# Fitting a helical minibinder against arginines, aromatics and a glycine-rich loop

A surface that mixes arginines, aromatic rings and exposed backbone asks several things of a binder at once. Rings need nonpolar cover, arginines need water or polar partners, and glycines have no side chain to grip. All of these meet on the target here, an antitoxin Xre/MbcA/ParS-like toxin-binding domain-containing protein from Xanthomonadales.

Target sequence: MNESGDSDDRARGGRTSVFHTARRRREQLLARGWPTAQDLAELLTGHGLTPDVAALRESGALLGAWSAADRAFVYPDCQFDREGHLLSAIRPLLTMLPAGGDPGGWRRVFWLYGPRDALDGQTPAHWLSRDPDRVLALAQLEFGVPAPRT

The starting 64-residue minibinder: SKKEKKKKIKEIVEEIIDLFQDLLANAPEKKLQYFYKLFKKAIEKGDIGALEVLLKEIKEYLKQ

The binder's first helix ran past target residues F19, R26, W66, R71 and W106, while its second faced the target's G100–P103 loop and R107. Each variant was compared with its parent, the best design up to that point. All structures and binding effects here are model predictions, and experiments might show something different.

## N26->G/L32->K

This variant ranked lower than the starting design, which remained the parent. On the binder's second helix, L32 had rested against target G101. Lysine lost that contact and put a positive charge near target R107, a plausible source of repulsion. Binder position 26 only grazed the target before and after, though glycine may also have loosened the first helix.

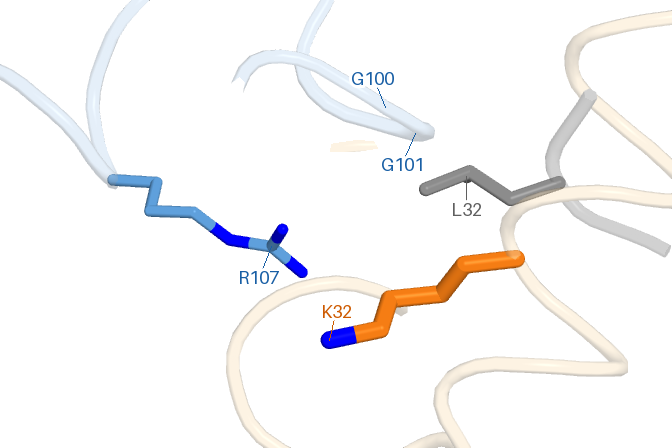
L32->K near target G100, G101 and R107, with the old side chain in gray, the new one in orange and target residues in blue. Throughout, dashed lines are the polar contacts of just the one model drawn; the description keeps to bonds found in a majority of the models.

## L32->V/Q64->L

Computed binding held level, and the parent stayed. Valine preserved the contact with target G101, suggesting that a smaller nonpolar side chain could serve there. At the binder's C-terminus, L64 reached target F19 where glutamine had found no lasting partner, without a net benefit.

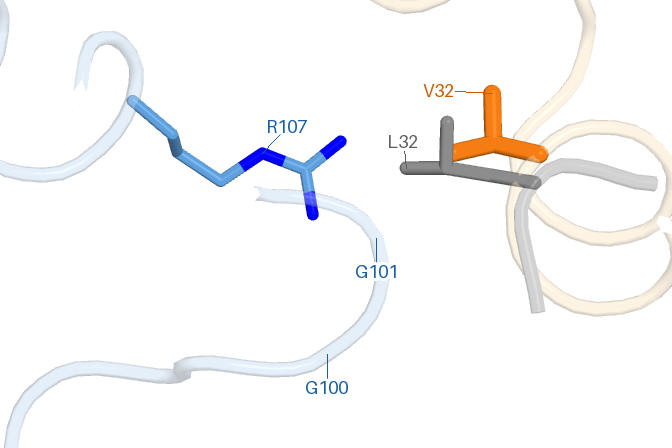
L32->V beside target G100, G101 and R107.

## A25->V/G46->K

The modelled interface improved, and this variant became the parent. On the first helix, A25 had brushed target V18, F19 and A22, whereas valine brushed only A22. Binder position 46, in a loop, stayed off the target. Binder Q21 gained a hydrogen bond to target W106, but the changed residues' own contacts did not explain the gain.

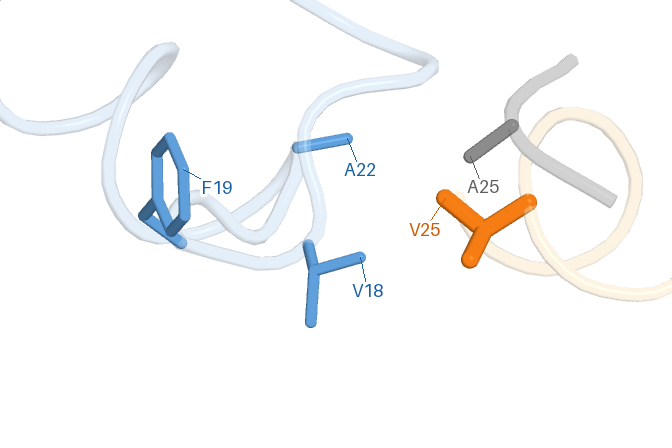
A25->V with target V18, F19 and A22.

## E14->I/Y36->N

Computed binding fell sharply, so both changes were dropped. On the first helix, I14 touched target W66 and R71 but could not make glutamate's salt bridge to R71. On the second, Y36 had covered target G100, G101 and P103, while asparagine reached only G101. Binder Q33 also lost its hydrogen bond to the G100 backbone, and binder I17 left P103. Losses at either end of the interface could have contributed.

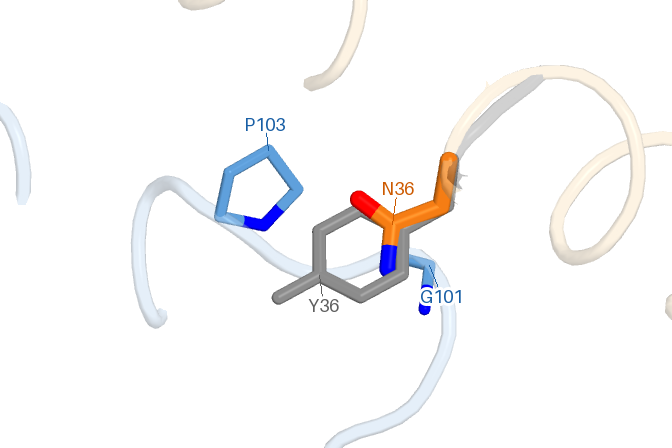
Y36->N near target G101 and P103, with the old binder laid onto the new pose.

## D18->Q/Q21->M

The ranking hardly moved, and the parent was kept. These first-helix changes may have offset each other. The longer Q18 hydrogen-bonded to target W66 and leaned on A68, both of which aspartate had only skimmed. M21 kept glutamine's contacts with target R26, W66 and W106 but gave up its hydrogen bond to W106.

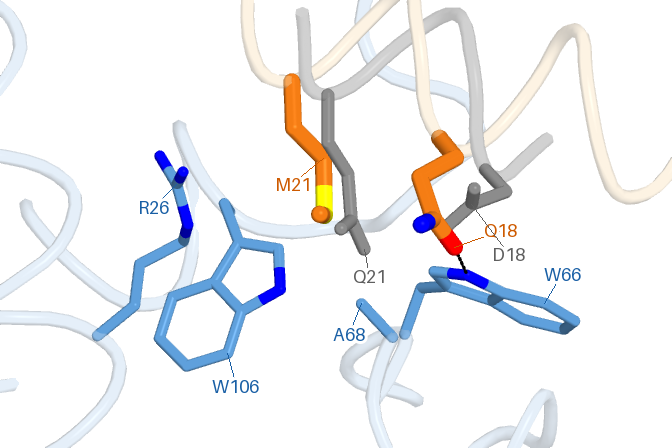
D18->Q/Q21->M among target R26, W66, A68 and W106.

## E14->M/D18->N

With this pair the modelled interaction was about as strong as before, and neither change was retained. M14 lay against target W66 and R71 without the old salt bridge, while N18 stayed as peripheral as aspartate. Binder E11 paired with R71 instead, and binder D22 with target R26, perhaps compensating. The charge at position 14 thus appeared replaceable.

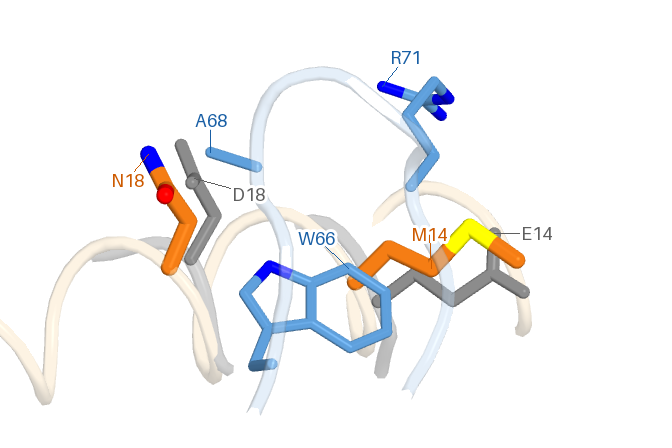
E14->M/D18->N beside target W66, A68 and R71.

## I17->P/Q33->K

This variant ranked far lower and was discarded, with no reliable prediction of how it sat on the target. Binder I17 had nestled among target W66, F73 and P103, and binder Q33 had bonded to the G100 backbone. Proline lacks the amide hydrogen needed in mid-helix, making distortion of the first helix a likely cause, although the lysine's share could not be separated.

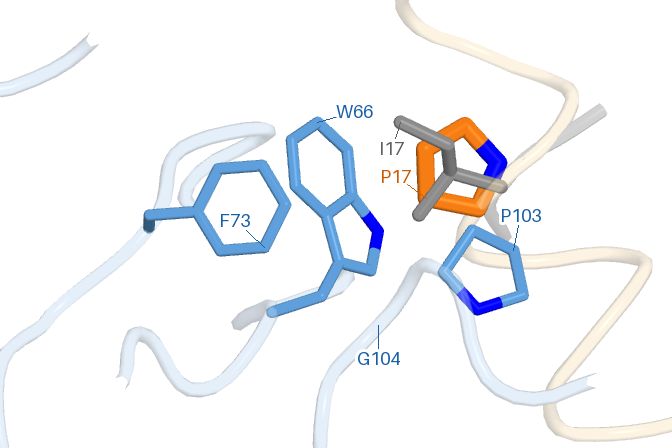
I17->P near target W66, F73, P103 and G104, with the variant laid onto the earlier design's pose.

## E14->Y/D22->E/L32->R

The modelled interface deteriorated, leaving the parent in place. Y14 traded a salt bridge for packing against target W66 and R71, and E22 reached target F19, which aspartate had not. R32 still touched target G101 but, like the earlier lysine, brought positive charge close to R107. The hydrogen bonds from binder Q21 to W106 and binder Q33 to G100 both disappeared.

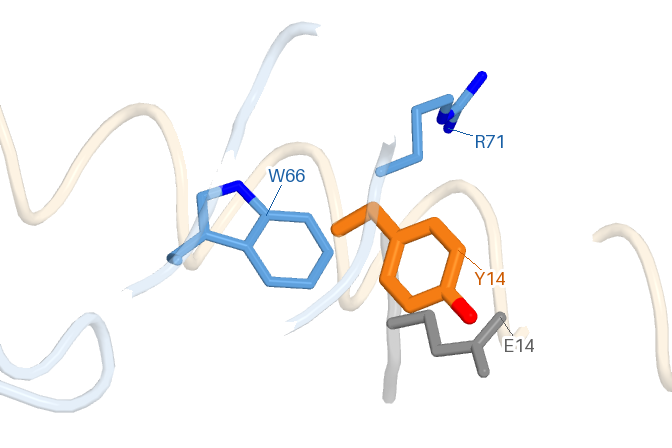
E14->Y against target W66 and R71.

## D18->R/Y36->T

Computed binding went down steeply, and the variant was set aside. R18 lost even aspartate's light contact with target W66 and A68, and its charge may have been unwelcome on a helix facing arginines. T36 hydrogen-bonded to the target's G101 backbone but gave up tyrosine's broad cover of the loop. Binder Q21 and Q33 again lost their hydrogen bonds.

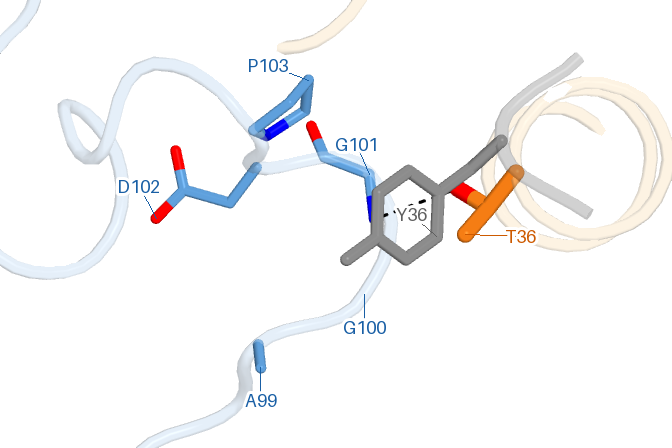
Y36->T along target loop residues A99 to P103.

## Q33->K/Y36->W

The modelled interaction got weaker, so the parent stood. Tryptophan covered target G100, G101 and P103 just as tyrosine had, whereas K33 lost both glutamine's packing and its backbone hydrogen bond at G100. That pointed toward the lysine, though the bulkier ring was never tested alone.

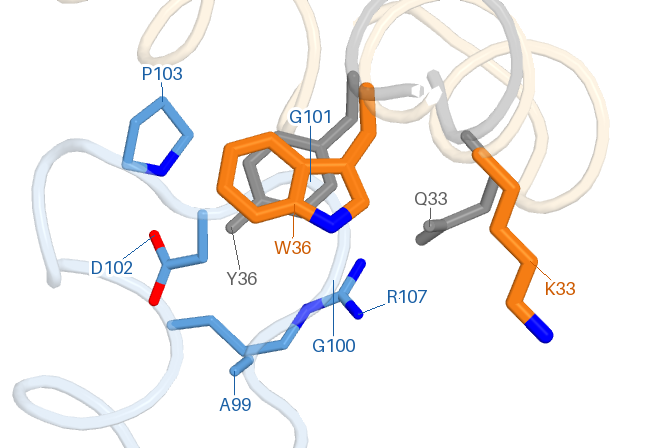
Q33->K/Y36->W with target A99 to P103 and R107.

## L24->V/E29->I

This pair ranked lower and was not carried forward. Binder L24 had lightly touched target G101, D102, W106 and R107, while valine settled against D102. On the second helix, I29 could not replace glutamate's salt bridge to R107, and binder Q33 came away from G100. Removing the arginine's acidic partner probably cost something, though the effect of valine remained unresolved.

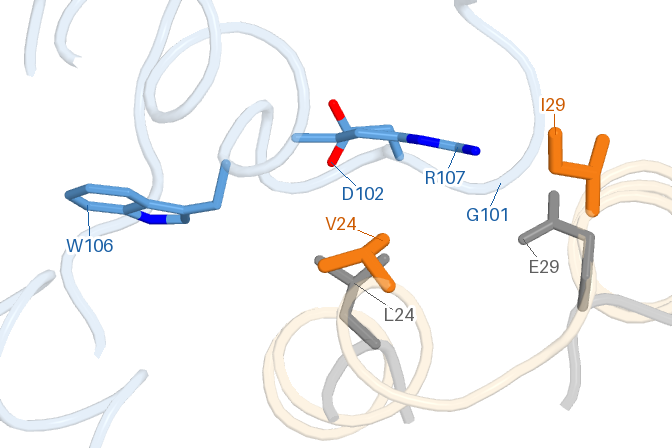
L24->V/E29->I near target G101, D102, W106 and R107.

## E14->Y/E15->D/D22->E

Computed binding went up, and all three changes entered the parent. Y14 again lay against target W66 and R71, and E22 reached target F19. D15 formed a salt bridge with R71, which E15 had only grazed. Binder D18 also paired with that arginine, and binder E11 made a backbone hydrogen bond with it. Neighboring acids seemed to take over charge pairing while tyrosine supplied a broad ring face.

The earlier variant containing Y14 and E22 had ranked lower with the same parent. The difference therefore came from adding D15, avoiding R32, or both.

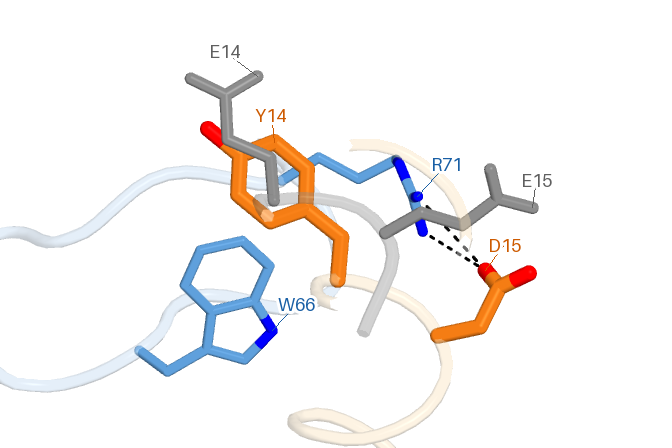
E14->Y/E15->D beside target W66 and R71.

## Q21->T/N26->V

The modelled interaction got stronger, making this the new parent. T21 lost glutamine's hydrogen bond to target W106 but made a backbone hydrogen bond with R26 and fitted against R26, W66 and W106. Binder V26 added target F19 to asparagine's contact with R15. Nearby, binder E22 paired with target R26, V25 met A22, and L62 met F19. The two compact, branched side chains may have let the helix sit more snugly, though neither could be credited alone.

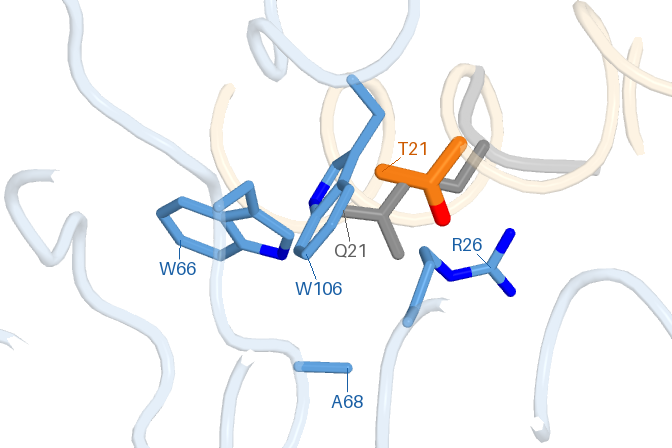
Q21->T among target R26, W66, A68 and W106.

## D18->M/L32->Y

The modelled interface deteriorated badly, and both changes were rejected. M18 swapped aspartate's hydrogen bond to target W66 for nonpolar contact with W66 and A68. Y32 kept leucine's contact with target G101 and added a hydrogen bond to its backbone. However, binder F20 left G101, and the backbone hydrogen bonds linking binder E11 to R71 and T21 to R26 vanished. The large ring may have shifted the binder, or the acid at 18 may have been missed.

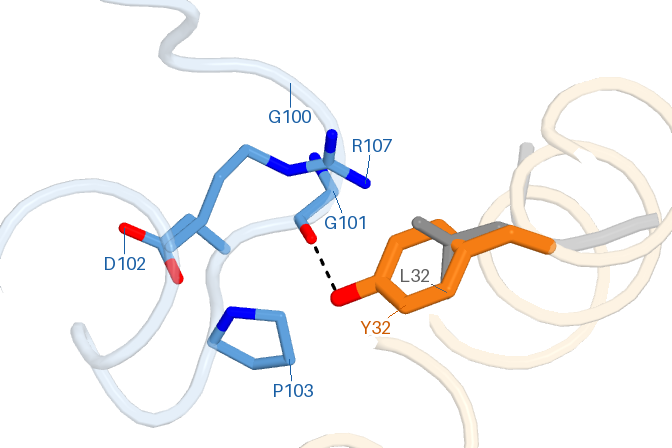
L32->Y near target G100 to P103 and R107.

## L32->R/I48->L

This variant ranked below the parent, which was retained. Position 48, on the binder's third helix, stayed clear of the target. R32 lost leucine's contact with target G101 and sat near R107, while binder T21 and Q33 lost their hydrogen bonds. With such a conservative accompanying change, this was the clearest suggestion that positive charge was unsuitable at 32.

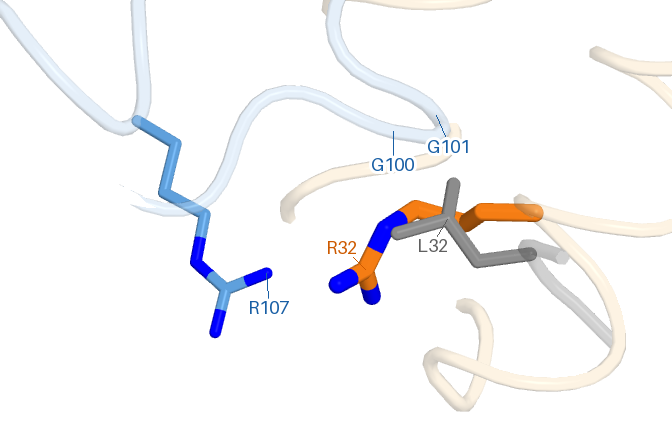
L32->R near target G100, G101 and R107.

## P28->A/Y36->D/I43->K

Computed binding was essentially unchanged, and the parent stayed. Binder positions 28 and 43 lay off the interface before and after. D36 touched target G101 and hydrogen-bonded to its backbone, but gave up G100 and P103, and binder Q33 lost its bond to G100. Neither the ring nor that bond was therefore indispensable. Aspartate's charge might suit this arginine-rich site, but the contacts did not explain why this variant fared so much better than those with asparagine or threonine.

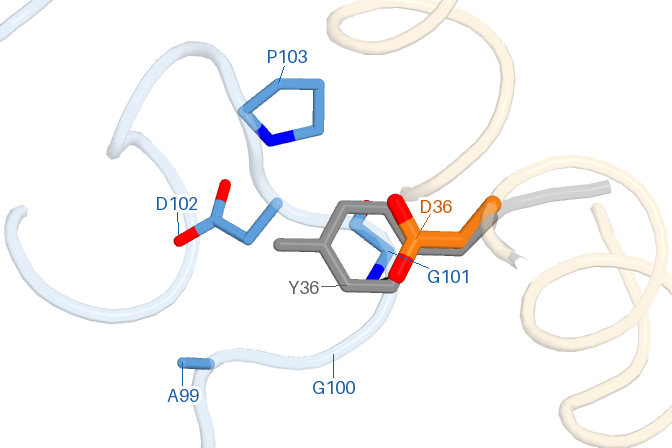
Y36->D along target loop residues A99 to P103.

## What the predictions favor on this target

The best design carried A25->V/G46->K, E14->Y/E15->D/D22->E and Q21->T/N26->V. It ranked far higher than the start, and its interface was predicted with confidence.

Final sequence: SKKEKKKKIKEIVYDIIDLFTELLVVAPEKKLQYFYKLFKKAIEKKDIGALEVLLKEIKEYLKQ

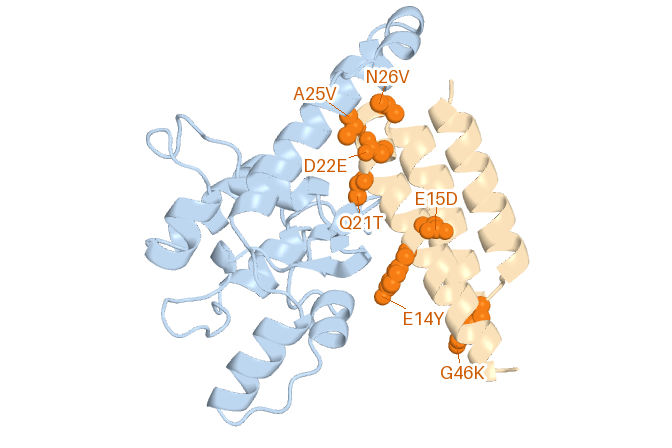
The whole final complex, with the target in pale blue, the binder in pale orange and side chains that differ from the start as orange spheres.

The predictions favored an intact first helix with nonpolar side chains at its center: binder I17 against target W66, F73 and P103, F20 against G101 and P103, and L24 against W106. Binder Y14 and a compact T21 flanked W66, while V25 and V26 covered the target helix bearing R15, V18, F19 and A22.

Around that center, they favored acids facing the target's arginines: binder D15 with R71, E22 with R23 and R26, and E29 with R107. A polar residue at binder position 18 could hydrogen-bond to W66.

Along the target's glycine-rich loop, the preferred arrangement was a modest aliphatic side chain at binder position 32, glutamine at 33 and tyrosine at 36, although a variant with aspartate at 36 held level. The things to avoid, each seen only alongside other changes, were proline at 17, positive charge at 18, 32 or 33, a bulky ring at 32, small neutral polar residues at 36, and loss of the acid facing R107.